Biochemist: The target is a MarR family transcriptional regulator from Actinomycetes: MHPDIRTRRVYDPPEPSDGTRVLADRVWPRGLTKEAAALDVWCKEAAPSTELRRWYGHAPERRAEFARRYEAELAEPERRQALDRLRELAREGRLTLLTATKDLDLSHVGVLAEALRDGGTGGKPRSRR

The starting minibinder is: SEFLEEKEEYLRELKEYLKILAGSKDEDLTNTISRYIRWLEDEKSDEEEFRSILRQRKRIKREVEALQ

Structural biologist: None of these binders has been made or assayed, so the structures and binding effects are all predictions.

Biochemist: The first mutation is Q to R at position 56, in the binder's helix 3. The glutamine rests against target G19 and hydrogen-bonds to T20. What happens?

Structural biologist: Predicted affinity decreases, so the starting design remains our reference. The variant has no reliable placement on the target. Perhaps the longer, charged arginine cannot fit this loop as glutamine does.

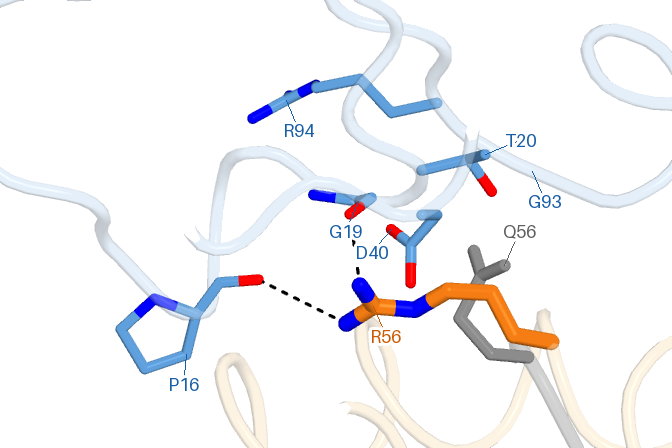
Q to R at position 56 near target G19 and T20, with the old side chain gray, the new one orange and target residues blue. Only one of the repeated predictions is pictured each time, with dashes for its possible hydrogen bonds; the text goes by what most predictions agree on, which may be fewer bonds.

Biochemist: What about R to G at position 55, where the arginine only grazes target E92?

Structural biologist: Computed binding goes up sharply, and this variant becomes the reference. Glycine hardly reaches E92 either, so no new contact explains the gain. It may simply remove bulk from a crowded spot.

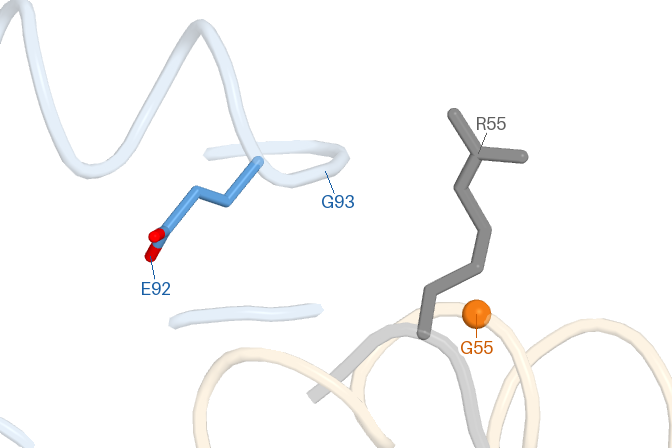
R to G at position 55, beside target E92 and G93.

Biochemist: In helix 2, binder D28 forms a salt bridge with target K34. How does D to M at position 28 fare?

Structural biologist: It is expected to help, and joins G55 in the reference. Methionine gives up the salt bridge and lies against target L39 and D40. Nonpolar packing may be worth more here, and removing a negative charge near D40 could also contribute.

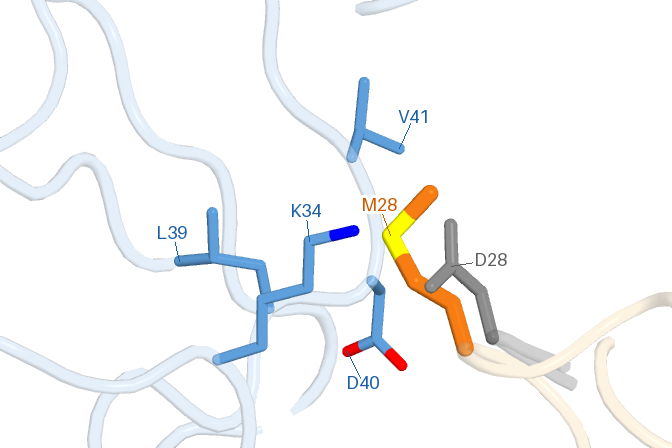
D to M at position 28, with target K34, L39, D40 and V41.

Biochemist: And S to T at position 52? This helix 3 serine brushes target P16 and S17.

Structural biologist: That variant comes out behind in the prediction and is set aside. Threonine sits against S17, while binder R35 and Q56 gain hydrogen bonds to the target backbone at A38 and R94, respectively. These added contacts don't explain the decline.

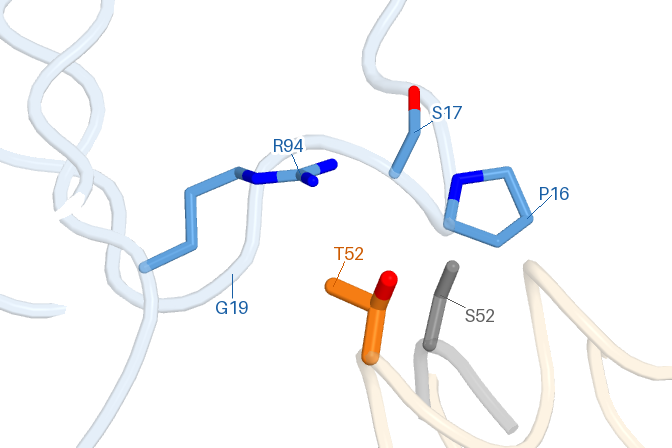
S to T at position 52, near target P16 and S17.

Biochemist: Back at the glutamine that meets target G19 and T20, what does Q to K at position 56 do?

Structural biologist: It makes a much poorer predicted binder, so glutamine stays. As with arginine, no dependable bound arrangement emerges. A long, positive side chain seems ill suited to this site, and lysine cannot accept a hydrogen bond as an amide can.

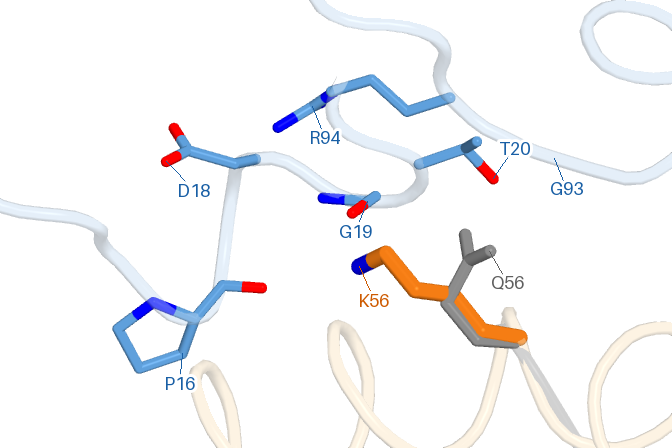
Q to K at position 56, overlaid on the earlier design's pose near target G19 and T20.

Biochemist: What about G to W at position 55? The glycine makes only marginal contact with target E92.

Structural biologist: Predicted affinity decreases steeply, and the reference keeps glycine. Tryptophan does lean on target R94, but accommodating its large rings probably costs more than that contact returns. This agrees with the gain from removing arginine.

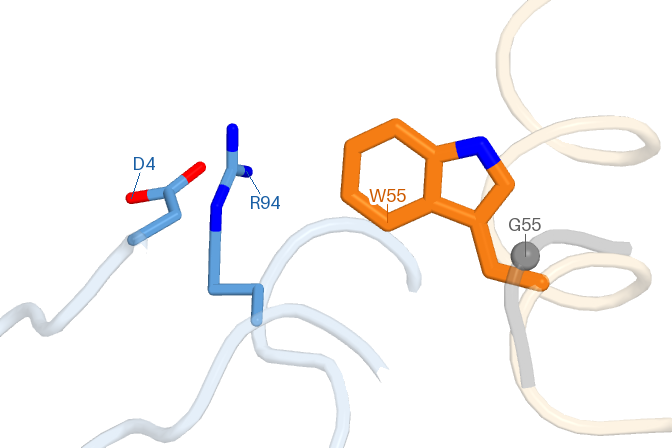
G to W at position 55, with target D4 and R94.

Biochemist: Now three together: T to S at position 32, S to T at position 52, and R to M at position 59. Binder T32 hydrogen-bonds to target D40, and S52 skims target P16 and S17. Binder R59 lies against target T20 and L89, hydrogen-bonds to T20 and forms a salt bridge with D40.

Structural biologist: The combination comes out far ahead in the prediction, and all three enter the reference. S32 keeps the bond to target D40 and adds one to the L39 backbone, T52 meets target S17, and M59 nestles among target T20, D40 and L89. Elsewhere, binder M28 reaches target V41, R35 hydrogen-bonds to the target's A38 backbone, and Y36 to its D40. Methionine may suit this partly nonpolar patch, and the smaller serine may let helix 2 settle closer. No single mutation can take the credit, though, and T52 alone is unfavorable in the previous reference.

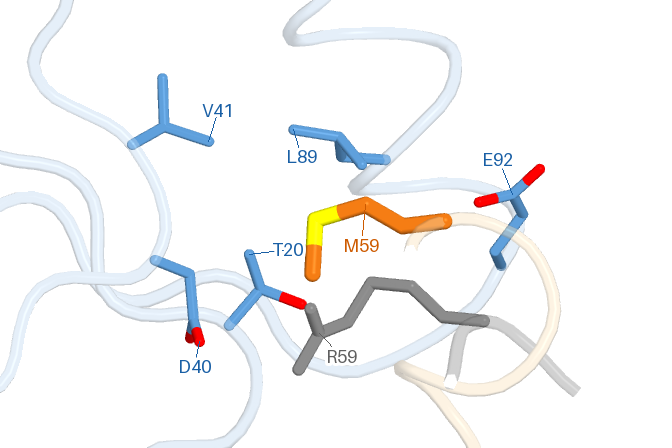
R to M at position 59, among target T20, D40 and L89.

Biochemist: The next variant has W to D at position 39, T to V at position 52, and G to R at position 55. The tryptophan, in helix 2, covers target P14, E15 and P16. The threonine touches target S17, and the glycine grazes target E92 and G93.

Structural biologist: Computed binding goes down a long way, and none is kept. D39 retains only target P16, V52 still meets target S17, and R55 presses on target G93. Binder Q56 gains a hydrogen bond to the target's G19 backbone, but Q56 and M59 lose their packing with target T20, as does Y36 with target D40. Losing the aromatic ring and restoring bulk at 55 are both plausible causes, which this variant cannot separate.

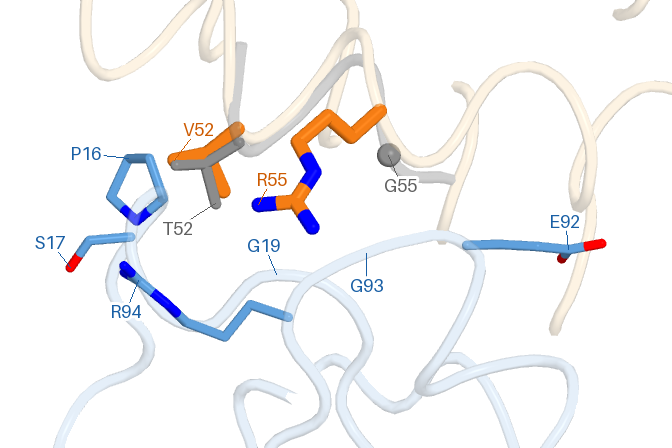
T to V at position 52 and G to R at position 55, near target S17, E92 and G93.

Biochemist: How about Y in place of that tryptophan over target P14, E15 and P16, so just W to Y at position 39?

Structural biologist: Predicted affinity is about the same, and the reference retains tryptophan. Tyrosine contacts only P16, suggesting that an aromatic ring against this proline supplies most of what the position offers.

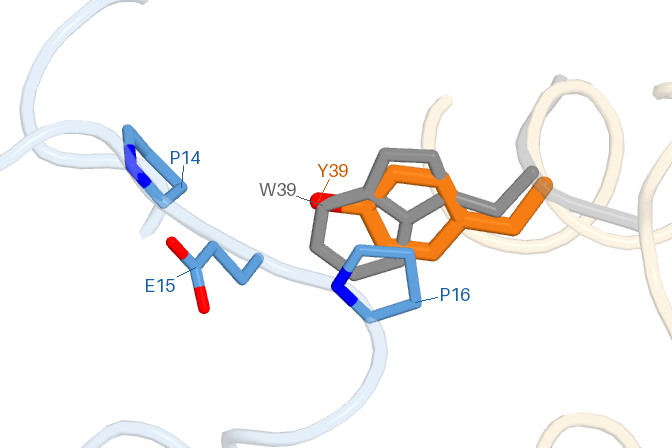
W to Y at position 39, beside target P14, E15 and P16.

Biochemist: And S to N at position 24, a binder loop residue with no consistent target contact?

Structural biologist: Computed binding hardly moves, so serine stays. Asparagine finds no lasting partner either, as one might expect of a polar swap away from the interface.

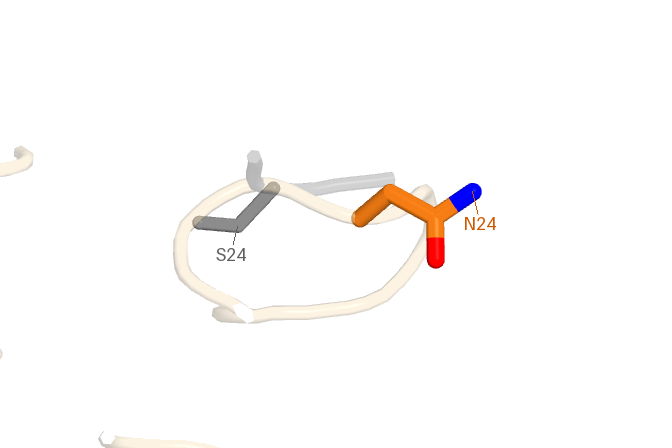
S to N at position 24, with no target residue close enough to show.

Biochemist: What does G to R at position 55 do by itself, starting from glycine's faint contact with target E92 and G93?

Structural biologist: It is expected to hurt, and is dropped. Arginine lies against G93, and binder Q56 gains hydrogen bonds to target D40 and the G19 backbone, but binder Q56 and M59 both lose packing with target T20. The extra bulk may nudge helix 3 out of its seat.

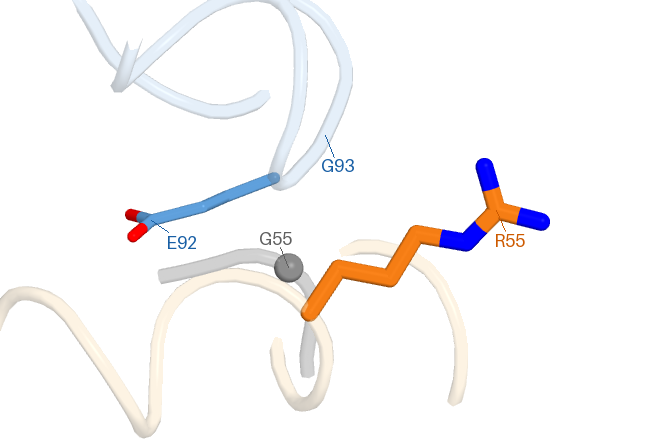
G to R at position 55, next to target E92 and G93.

Biochemist: And W to M at position 39, again replacing the rings that span target P14 through P16?

Structural biologist: This is a poorer predicted binder, leaving the reference unchanged. Methionine keeps only P16, just as tyrosine does, so the difference probably lies in how well a flat aromatic face stacks on proline compared with a flexible chain.

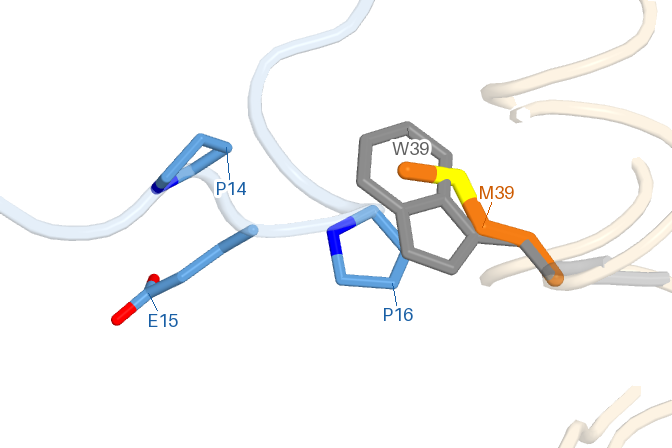
W to M at position 39, with target P14, E15 and P16.

Biochemist: Consider M to I at position 28, T to S at position 52, and G to R at position 55. On the target, the methionine touches L39, D40 and V41, the threonine meets S17, and the glycine just reaches E92 and G93.

Structural biologist: The variant falls far behind in the prediction and is discarded. I28 keeps target L39 and D40 but misses V41, S52 only brushes target P16 and S17, and R55 skims target E92. Binder E27 gains a salt bridge with target K34. However, binder S32 loses its bond to the target's L39 backbone, and binder Y36 and K58 lose packing with target D40 and E92. Arginine alone does less harm, so the other mutations probably add to the cost.

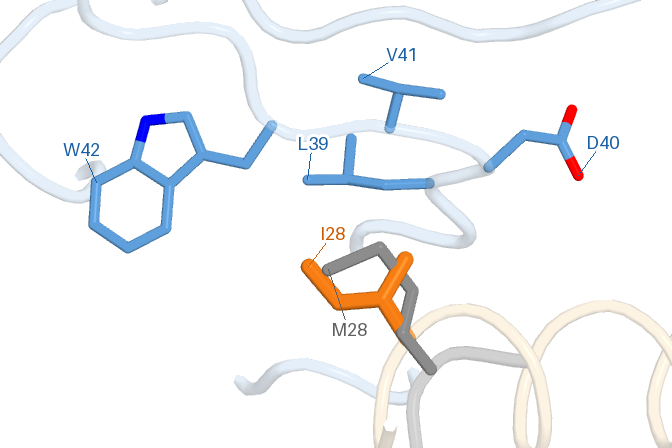
M to I at position 28, near target L39, D40 and V41.

Biochemist: In helix 3, binder E63 makes a salt bridge with target R85. What follows from E to Q at position 63?

Structural biologist: Predicted affinity holds roughly steady, and glutamate remains. The neutral glutamine has only glancing contact with target D40 and R85, so the salt bridge appears to contribute little.

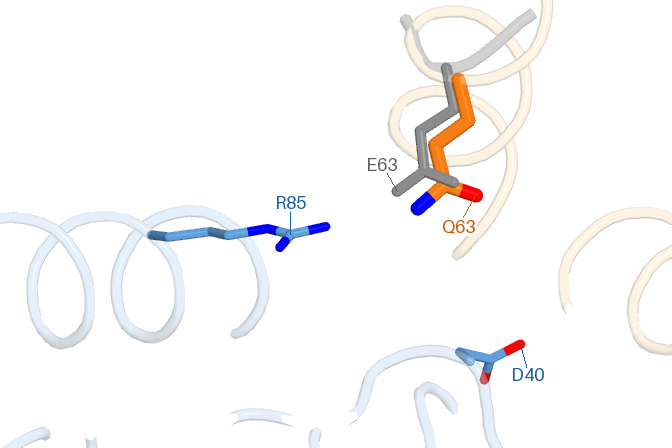
E to Q at position 63, with target D40 and R85.

Biochemist: What about Q to H at position 56? Here the glutamine fits against target G19 and T20 and hydrogen-bonds to T20.

Structural biologist: Computed binding goes down, so histidine is not adopted. It preserves those contacts and adds a hydrogen bond to the G19 backbone, but packing is lost between binder Y36 and target D40, and between binder M59 and target T20. The rigid ring may satisfy this loop at its neighbors' expense.

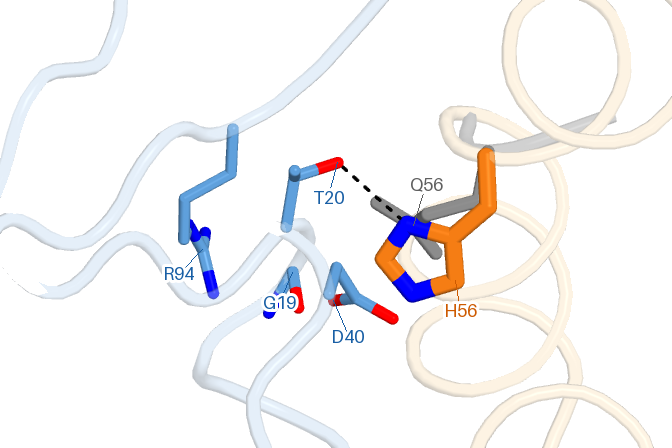
Q to H at position 56, beside target G19, T20 and D40.

Biochemist: Another variant combines N to F at position 31, S to H at position 32, and R to H at position 62. The asparagine grazes target E35, the serine hydrogen-bonds to target D40 and the L39 backbone, and the arginine forms salt bridges with target E88 and E92.

Structural biologist: Predicted affinity decreases greatly, and the reference stands. The binder's placement is too uncertain to assign new contacts. Histidine could be too large for the serine's site, and the salt bridges from helix 3 may be missed, but none of the three mutations is isolated.

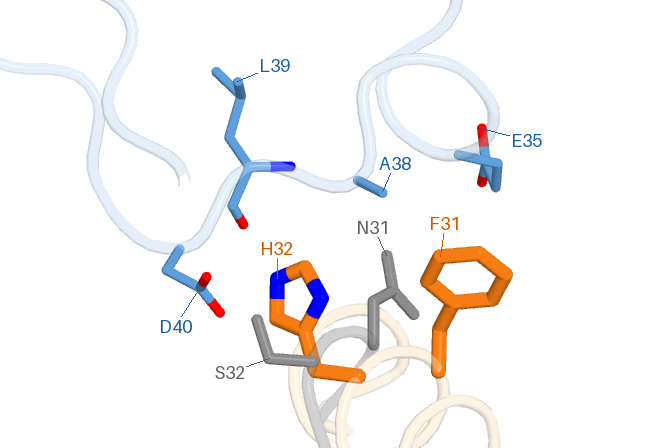
S to H at position 32 and N to F at position 31, near target E35, L39 and D40.

Biochemist: How does M to F at position 59 compare? The methionine sits among target T20, D40 and L89.

Structural biologist: The two are about level in the prediction, and methionine is retained. Phenylalanine keeps D40 and L89 while exchanging T20 for target V41. The patch seems to accept either hydrophobic shape.

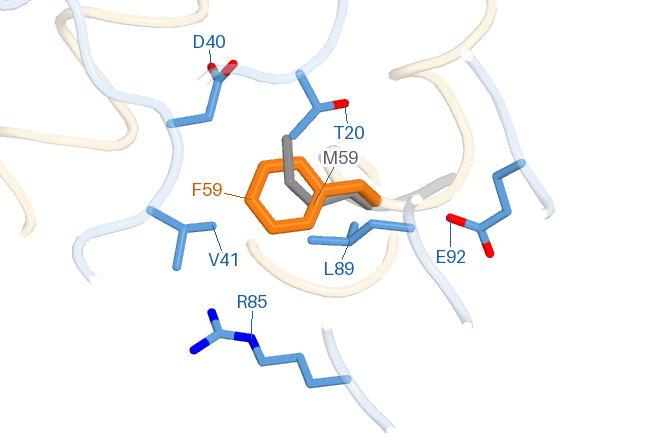
M to F at position 59, among target T20, D40, V41 and L89.

Biochemist: Binder R35, in helix 2, rests on target A38, hydrogen-bonds to its backbone and forms a salt bridge with D40. What about R to M at position 35?

Structural biologist: That is expected to hurt badly, so arginine stays. No trustworthy complex emerges. Methionine can mimic arginine's nonpolar stem but lacks its charged, hydrogen-bonding tip, which likely anchors the binder to this target loop.

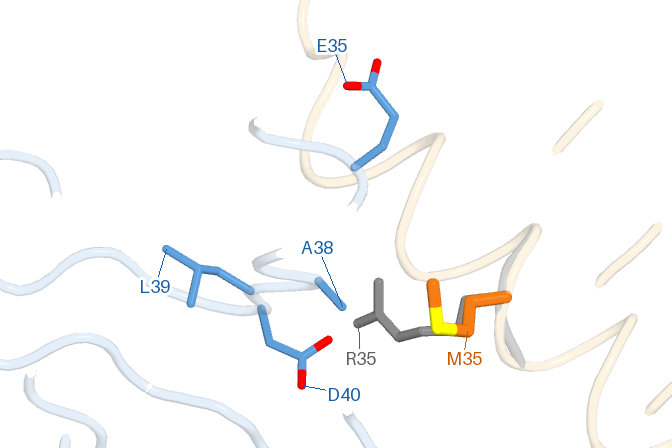
R to M at position 35, overlaid on the earlier design's pose near target A38 and D40.

Biochemist: And K to N at position 58, where the helix 3 lysine lies along target E92?

Structural biologist: Computed binding is essentially unchanged, and lysine is kept. The shorter asparagine scarcely reaches E92, suggesting that this contact is dispensable.

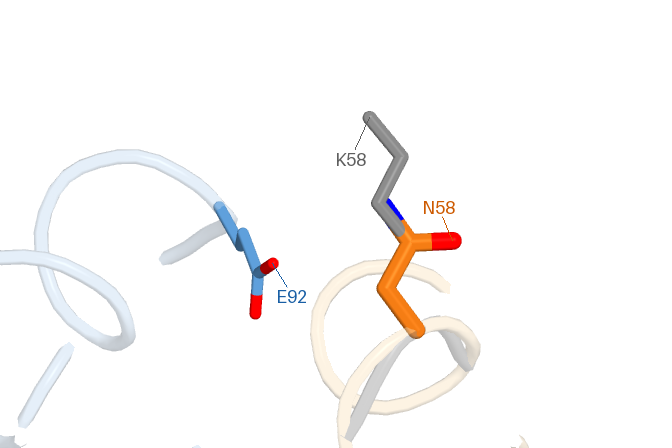
K to N at position 58, beside target E92.

Biochemist: Which design is best overall?

Structural biologist: The reference carrying D to M at position 28, T to S at position 32, S to T at position 52, R to G at position 55, and R to M at position 59. It is a far better predicted binder than the start, with a confidently modelled interface: SEFLEEKEEYLRELKEYLKILAGSKDEMLTNSISRYIRWLEDEKSDEEEFRTILGQRKMIKREVEALQ

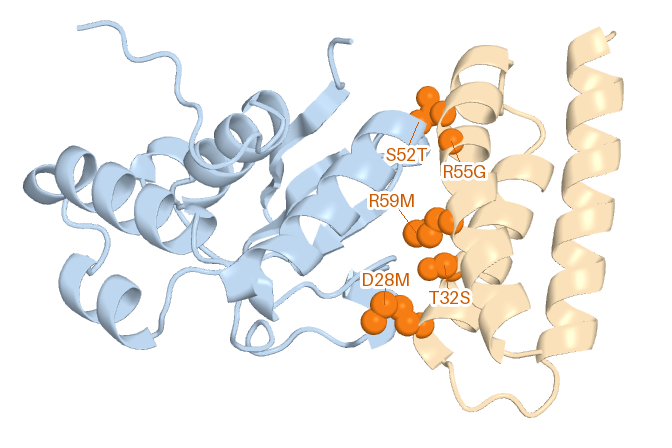
The whole final complex, with the target pale blue, the binder pale orange and side chains that differ from the start as orange spheres.

Biochemist: So what does this target want from a binder?

Structural biologist: The predictions favor two helices gathered around the target's A38 to V41 loop. On helix 2, that means arginine at 35 pairing with target D40, S32 and Y36 hydrogen-bonding to the same residue, and methionine rather than aspartate at 28. Position 39 does best with an aromatic ring against target P16.

On helix 3, they favor glutamine at 56 against target G19 and T20, glycine at 55, and methionine or phenylalanine at 59 beside target L89. Binder S32, T52 and M59 are supported as a group, with their separate shares unresolved. Binder R62 pairs with target E88 and E92, though its own importance is unknown, while positions 24, 58 and 63 tolerate the polar swaps tried.

The predictions argue against bulky side chains at 55, arginine, lysine or histidine at 56, and removing the ring at 39 or the charge at 35. An added contact deserves caution when it costs existing packing around target T20 and D40.